# Nanobody substitutions against a STAS domain-containing protein

Target, a STAS domain-containing protein: MGPSLSRGDVPRLCASLAAALDPDEPRPAYCDVVTVTDPDMVTVDALLRLHLTARRRGHRLRFRGAGPDLLSLLSLTGFLSVLALDGADGA

Starting nanobody, numbered sequentially along the chain: EVKLVESGGGLVQPGGSLRLSCAASGSLSSLDAVGWYRQTPGKQRDLVADILNDIFLIYGDSVKGRFTISRDNTKNTVYLQMNSLKPEDTAVYYCYGLDRNYRKYWGQGTQVTVSS

Co-folded model of the target and the binder:
């Protein structure tokens, strides 16, 4: 388990993604979340913010490797259909 | 201040594998993001892989399923495992870091050439 994610960390996380993405040359990218094994609502907020950050810069960010706990939280919060999940063969 | 030094590049046949290493002179834990970019002549640097806050792994879609980024904080090193290499992966690969003050750090680059 990596370092814990707090609400205060989310703006820096988004700034780091924004620094990594070139707004003038958008390219497809994906976020591997296989390491997220104990998600909470801060995790869901972070994923949504990463999605929005990429979209504002014209990039398409998909998410891959979500475990059952994360999928359950995304389903309960209504964000499952909002996030572009990868690895479900066209789902 | 962090210095980043890449190693592990070279010539490899299509379908082969290489493991790149990036040794940091400062603490990797001081960086909000660490990763790898690559550049072919005449093009801007392209994102290969990035570890955000030691939690989220971002990959460019062109390397999907073939490359894996990791870090070892005890060795102060970032790795890029590259499998199933293709000629289009030929580039100079740069180690990259971003600290909490949004300062960017770049290595000098290591050449990877994938050719028959």
């Amino acid at each position: 388990m990596g370092p814990s994610l707090s609400r205060g960390d989310v703006p820096r996380l988004c700034a780091s993604l924004a620094a990594a993405l070139d707004p003038d040359e958008p390219r497809p990218a994906y976020c591997d979340v296989v390491t997220v094994t104990d998600p909470d609502m801060v995790t869901v907020d972070a994923l949504l913010r990463l999605h929005l950050t990429a979209r504002r810069r014209g990039h398409r960010l998909r998410f891959r490797g979500a475990g059952p706990d994360l999928l359950s939280l995304l389903s309960l919060t209504g964000f499952l259909s909002v996030l572009a999940l990868d690895g479900a063969d066209g789902a | 201040e962090v210095k980043l030094v890449e190693s592990g590049g070279g010539l490899v046949q299509p379908g082969g594998s290489l493991r790149l290493s990036c040794a940091a002179s400062g603490s990797l834990s001081s960086l909000d993001a660490v990763g790898w970019y690559r550049q072919t002549p005449g093009k801007q640097r392209d994102l290969v892989a990035d570890i955000l806050n030691d939690i989220f792994l971002i990959y460019g879609d062109s390397v999907k399923g073939r490359f894996t980024i990791s870090r070892d904080n005890t060795k102060n090193t970032v790795y890029l495992q590259m499998n199933s290499l293709k000629p289009e992966d030929t580039a100079v690969y740069y180690c990259y870091g971003l600290d909490r003050n949004y300062r960017k750090y770049w290595g000098q680059g290591t050449q990877v050439t994938v050719s028959s």

Every structure and binding outcome here is computed rather than measured.

## Design 1

After changing isoleucine 55 to aspartate, the binder is predicted to hold the target far more loosely than its parent, the starting nanobody. In CDR2, Ile55 rests against target Leu5 and makes a backbone hydrogen bond to Thr35. The variant has no reliable pose, so contacts cannot explain the loss.

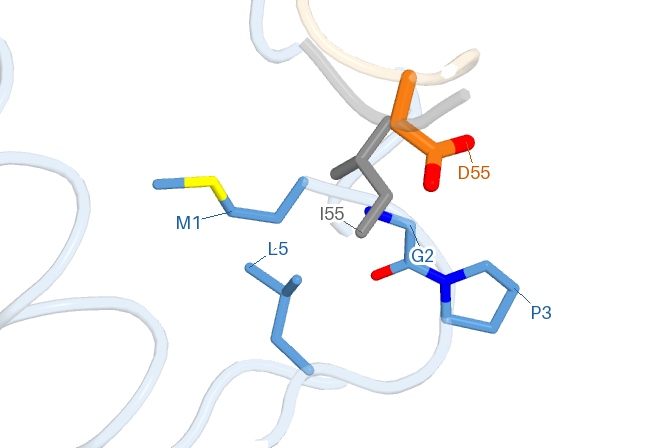
Isoleucine 55 (old, gray) to aspartate (new, orange), with target Pro3 and Leu5 (blue). In every panel, a dashed line is a polar contact in that particular model; only those that persist from model to model count as bonds in the text.

## Design 2

Valine 34 to glycine, isoleucine 55 to aspartate, leucine 98 to arginine, arginine 100 to aspartate: predicted affinity is sharply up. Asp55 trades target Leu5 for Val36 and hydrogen-bonds to Thr35. Residue 98 still meets target Ser16, while residue 34 makes no steady contact before or after. Packing shifts elsewhere too, with binder Leu52 reaching target Leu50.

Removing Arg100 from beside target Arg12 may relieve charge repulsion, but no substitution can be credited alone. Since Asp55 fares badly by itself, its effect appears to depend on the others. All four carry forward in the new parent.

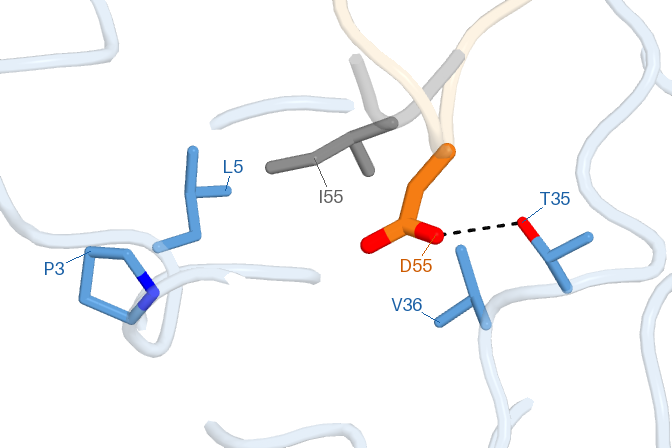
Isoleucine 55 to aspartate, with target Leu5, Thr35 and Val36.

## Design 3

With aspartate 54 to glycine, arginine 98 to leucine, tyrosine 102 to glycine and lysine 104 to glutamine, the variant's predicted affinity decreases greatly. The parent's Asp54 grazes target Thr35, while its Arg98, Tyr102 and Lys104 meet helical target residues Ser16, Ala15 and Ala19. No dependable pose emerges, perhaps because CDR3 loses its hold on that helix.

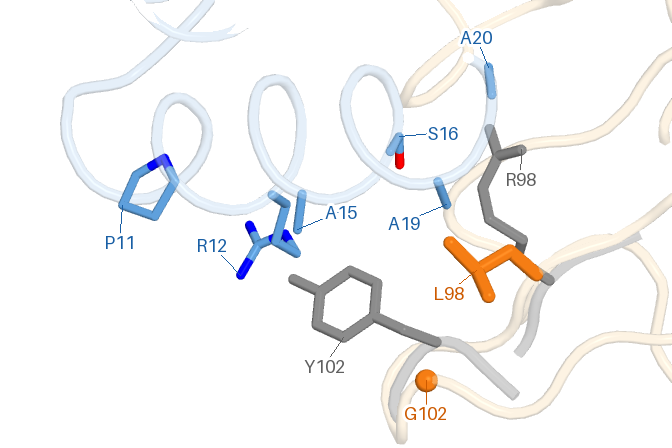
Arginine 98 to leucine and tyrosine 102 to glycine, overlaid on the parent's pose, with target Ala15 and Ser16.

## Design 4

Carrying phenylalanine 56 to leucine, the binder greatly underperforms the parent in predicted binding. Phe56 sits in a hydrophobic pocket of target Leu5, Leu13, Cys31, Val33, Leu47 and Leu50. Leucine keeps only Leu13, Cys31 and Leu50, and binder Asp55 loses its hydrogen bond to target Thr35. A smaller aliphatic side chain seems unable to fill the ring's space.

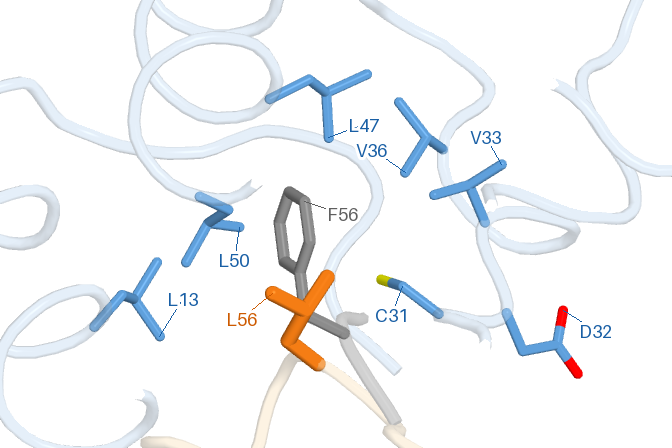
Phenylalanine 56 to leucine, with target Leu13, Cys31, Val33 and Leu50.

## Design 5

For asparagine 53 to aspartate, aspartate 54 to threonine, phenylalanine 56 to asparagine and isoleucine 58 to valine, predicted binding gets much worse. The parent's Asn53 touches target Leu13, and its Ile58 lies against target Leu17, Cys31 and Leu61. The variant cannot be placed reliably. Polar Asn56 and shorter Val58 probably cover the hydrophobic surface poorly, though their effects are not separated.

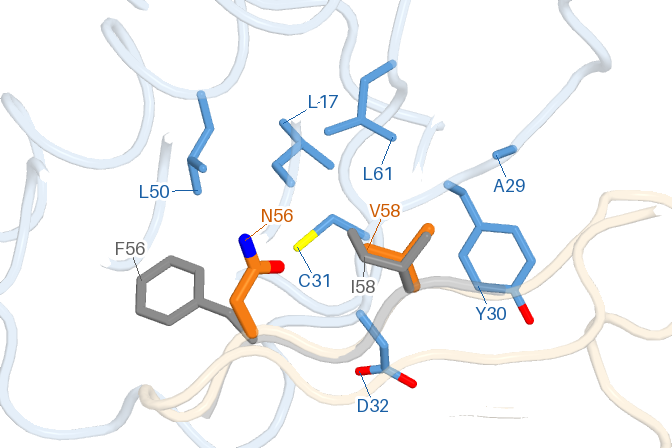
Phenylalanine 56 to asparagine and isoleucine 58 to valine, overlaid on the parent's pose, with target Leu17, Cys31 and Leu50.

## Design 6

Bearing tyrosine 59 to tryptophan, the binder is expected to bind much less strongly. Trp59 keeps the backbone hydrogen bond and packing with target Tyr30 but loses contact with target Asp32. Binder Asp55 also lets go of target Thr35 and Val36, and binder Phe56 of target Leu5, suggesting that the larger ring shifts CDR2.

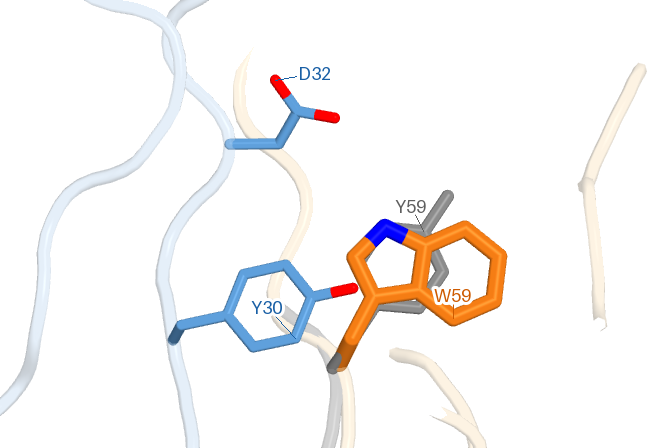
Tyrosine 59 to tryptophan, with target Tyr30 and Asp32.

## Design 7

After changing aspartate 55 to glutamine, phenylalanine 56 to isoleucine, arginine 98 to glutamine and tyrosine 102 to aspartate, the binder's predicted hold is far looser. These positions meet the target's Thr35 loop, pocket and Ser16 helix in the parent, but their new contacts are unresolved. Losing the Phe56 ring is a plausible contributor, given design 4.

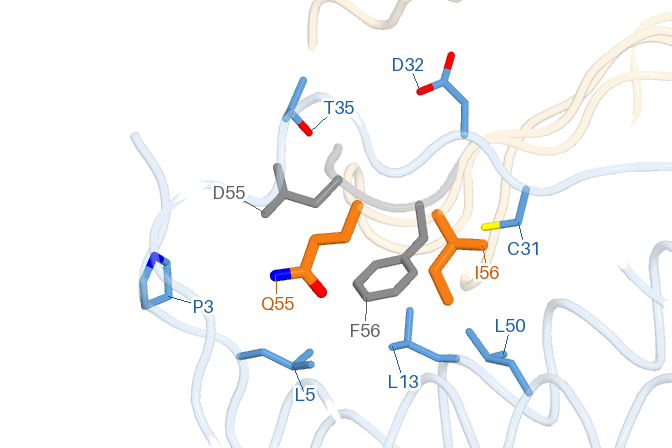
Phenylalanine 56 to isoleucine and aspartate 55 to glutamine, overlaid on the parent's pose, with target Leu13, Cys31 and Thr35.

## Design 8

Aspartate 50 to glutamate, phenylalanine 56 to tryptophan, arginine 98 to lysine, tyrosine 102 to alanine: predicted affinity is sharply down. The parent's Asp50 and Tyr102 lie against target Ala20 and Ala15. Tryptophan may overfill the pocket and alanine may fall short of the helix, but without a trustworthy pose both remain guesses.

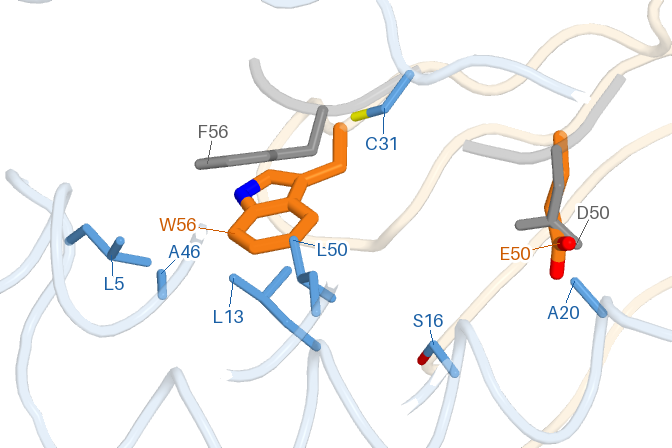
Phenylalanine 56 to tryptophan and aspartate 50 to glutamate, overlaid on the parent's pose, with target Leu13, Ala20 and Leu50.

## Design 9

The leucine 52 to valine variant's predicted affinity decreases steeply. Leu52 spans target Ser16, Leu17 and Leu50, whereas the variant finds no convincing placement. Valine is also hydrophobic, but it is shorter and branches nearer the backbone, so it may fail to bridge these helical residues.

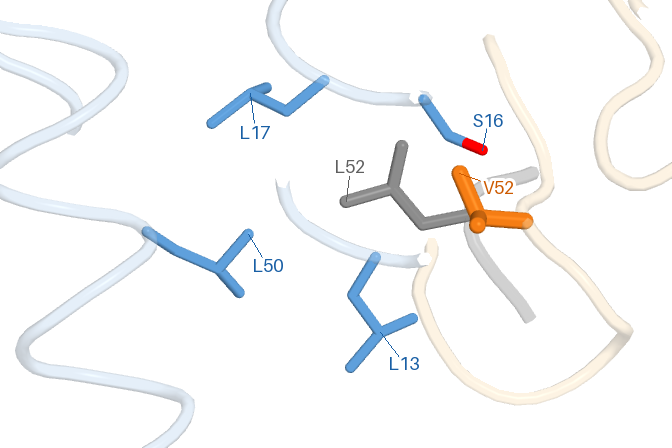
Leucine 52 to valine, overlaid on the parent's pose, with target Ser16, Leu17 and Leu50.

## Design 10

The binder carrying aspartate 50 to tyrosine falls far short of the parent in predicted binding. Asp50 sits against target Ala20, where the helix may leave too little room for an aromatic ring. The variant's pose is too uncertain to confirm this.

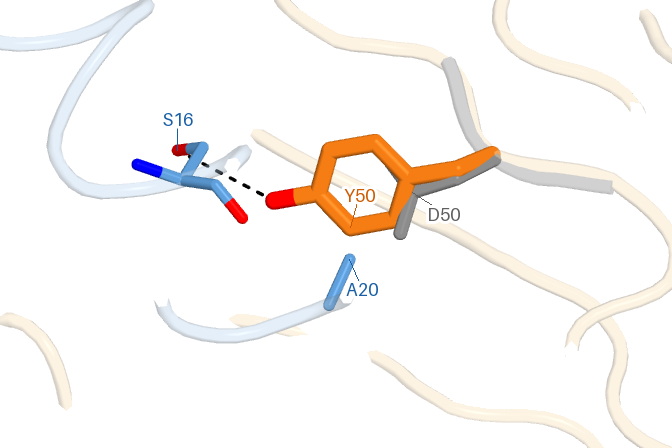
Aspartate 50 to tyrosine, with target Ser16 and Ala20.

## Design 11

When it comes to phenylalanine 56 to lysine, modelled binding gets much worse. No reliable complex emerges. Lysine removes the ring from the target's leucine-rich pocket and would bury a charge among nonpolar side chains, which is probably costly.

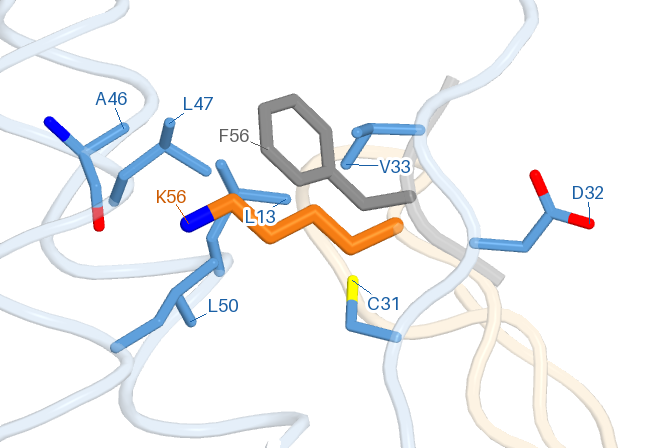
Phenylalanine 56 to lysine, overlaid on the parent's pose, with target Leu13, Val33, Leu47 and Leu50.

## Design 12

Bearing aspartate 54 to tyrosine, the binder is predicted to bind less strongly. Asp54 only brushes target Thr35, while Tyr54 reaches target Leu5 and hydrogen-bonds to Asp9. Binder Asn53 and Arg98 also gain hydrogen bonds to target Ser16.

However, binder Leu52 moves from target Leu50 to Leu13, Asn53 leaves target Leu13, and Asp55 loses its hydrogen bond to target Thr35. The rearrangement apparently costs more than the new contacts return.

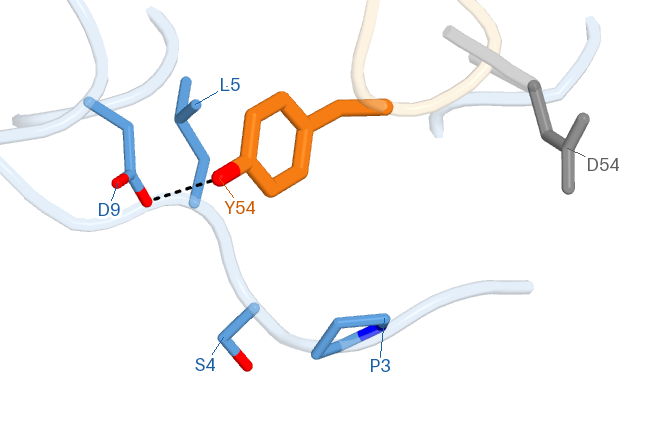
Aspartate 54 to tyrosine, with the parent overlaid on the new pose beside target Leu5 and Asp9.

## Design 13

After changing asparagine 53 to glutamate, leucine 57 to methionine, isoleucine 58 to tyrosine and tyrosine 102 to arginine, the binder is expected to hold on far more loosely. The parent's Leu57 pairs its backbone with target Asp32, and Ile58 tucks against target Cys31 on the same strand. Tyrosine might crowd this pairing, but the pose is unresolved and any of the substitutions could contribute.

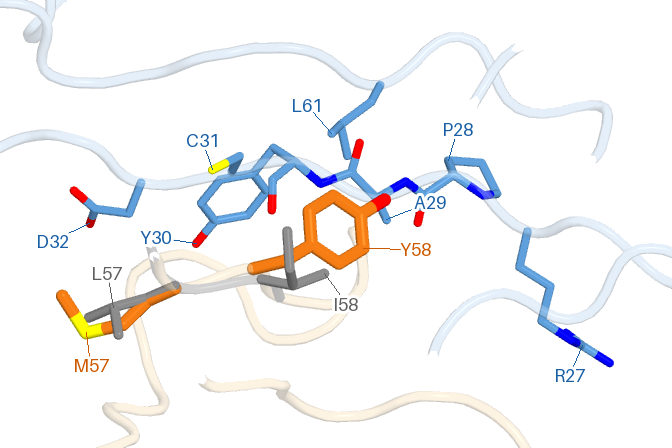
Isoleucine 58 to tyrosine and leucine 57 to methionine, overlaid on the parent's pose, with target Cys31, Asp32 and Leu61.

## Design 14

Leucine 31 to glycine: predicted affinity is up. Neither residue at this CDR1 position makes steady contact with the target, so contacts do not explain the gain. Glycine's backbone freedom may let the loop settle more favorably. Gly31 carries forward, and this design becomes the parent.

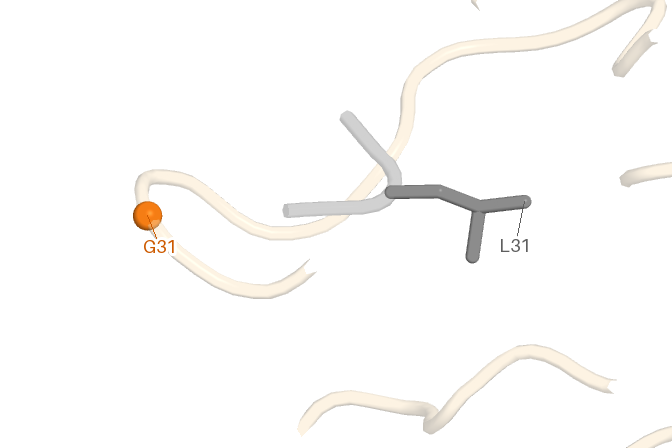
Leucine 31 to glycine, with the earlier binder overlaid on the new pose and no target residue near enough to draw.

## Design 15

With tyrosine 59 to alanine, tyrosine 96 to phenylalanine, arginine 98 to lysine and tyrosine 102 to threonine, predicted affinity decreases greatly. In this parent, Tyr96 skims target Ala20, Arg98 meets target Ser16 and Ala19, and Tyr102 meets target Arg12 and Ala15. The variant has no dependable pose. Removing the rings at 59 and 102 may weaken strand and helix packing together.

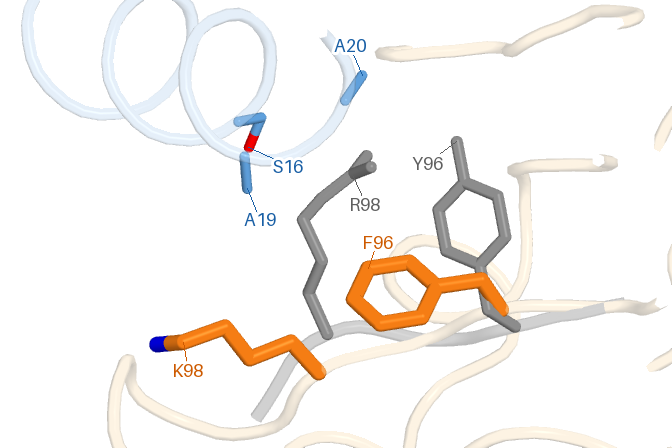
Arginine 98 to lysine and tyrosine 96 to phenylalanine, overlaid on the parent's pose, with target Ser16, Ala19 and Ala20.

## Design 16

Carrying tyrosine 59 to arginine, the binder substantially underperforms the parent in computed binding. Arg59 keeps the backbone hydrogen bond to target Tyr30 and gains a salt bridge with target Asp32, but loses the ring's packing on both and approaches positively charged target Arg64. Binder Asp61 also loses its salt bridge with target Arg62. Together with design 6, this suggests that tyrosine's particular fit matters more than added bulk or charge pairing.

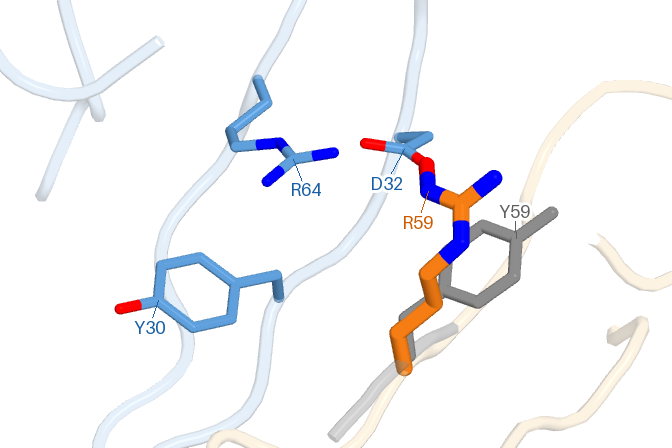
Tyrosine 59 to arginine, with target Tyr30, Asp32 and Arg64.

## Design 17

For lysine 104 to glutamine, predicted binding gets worse. Lys104 in CDR3 hydrogen-bonds to the backbone of target Ala19, which Gln104 hardly reaches. The longer, charged lysine probably suits that backbone carbonyl better.

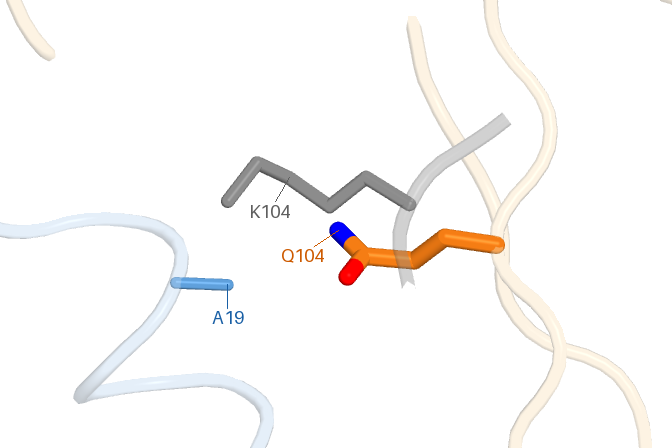
Lysine 104 to glutamine, with the parent overlaid on the new pose beside target Ala19.

## Design 18

Bearing leucine 57 to arginine, isoleucine 58 to lysine, tyrosine 59 to leucine and arginine 98 to tyrosine, the binder is predicted to bind far less strongly. The parent's residues 57 to 59 run along the target's Tyr30 to Asp32 strand. A charge in Ile58's hydrophobic site and the loss of Tyr59's ring are plausible causes, but no reliable pose distinguishes them from the other changes.

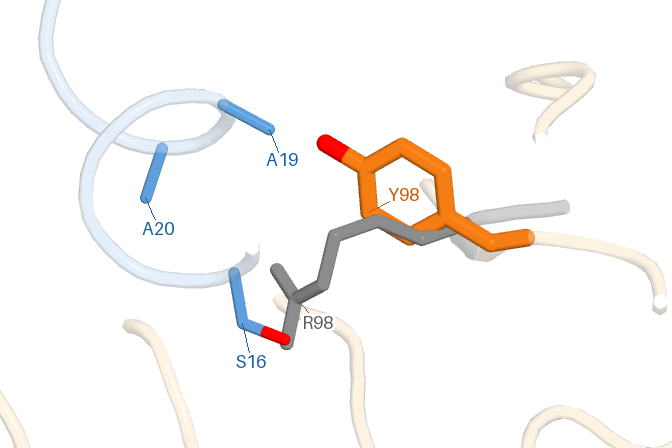
Arginine 98 to tyrosine, overlaid on the parent's pose, with target Ser16, Ala19 and Ala20.

## What this target wants from a binder

Design 14 is the best overall, with predicted binding far stronger than at the start. It carries leucine 31 to glycine, valine 34 to glycine, isoleucine 55 to aspartate, leucine 98 to arginine and arginine 100 to aspartate.

Final sequence: EVKLVESGGGLVQPGGSLRLSCAASGSLSSGDAGGWYRQTPGKQRDLVADILNDDFLIYGDSVKGRFTISRDNTKNTVYLQMNSLKPEDTAVYYCYGRDDNYRKYWGQGTQVTVSS

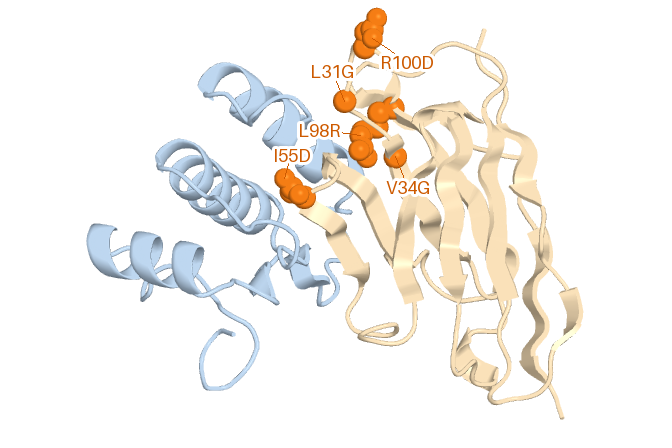
The final complex, with the target pale blue, the binder pale orange and side chains that differ from the start as orange spheres.

The predictions favor a CDR2 that pairs its backbone with the target's Tyr30 to Asp32 strand and closely fits the adjoining hydrophobic surface. Single substitutions support phenylalanine at binder position 56, leucine at 52 and tyrosine at 59. Binder Ile58 shares this surface, though it is never varied alone. Around it, framework Asp46, Asp61 and Lys64 form modelled salt bridges with target Arg27, Arg62 and Asp86.

Along the target's Arg12 to Ala20 helix, the predictions favor binder Lys104 for its hydrogen bond, with Arg98 and Tyr102 supplying packing. Gly34, Asp55, Arg98 and Asp100 are favored only as a set, while Gly31 helps without steady target contact.

The predictions disfavor shrinking or charging binder position 56, shortening 52, putting tyrosine at 50 or 54, and putting tryptophan or arginine at 59. In these models, a new hydrogen bond or salt bridge is not enough when it comes at the expense of CDR2's close fit.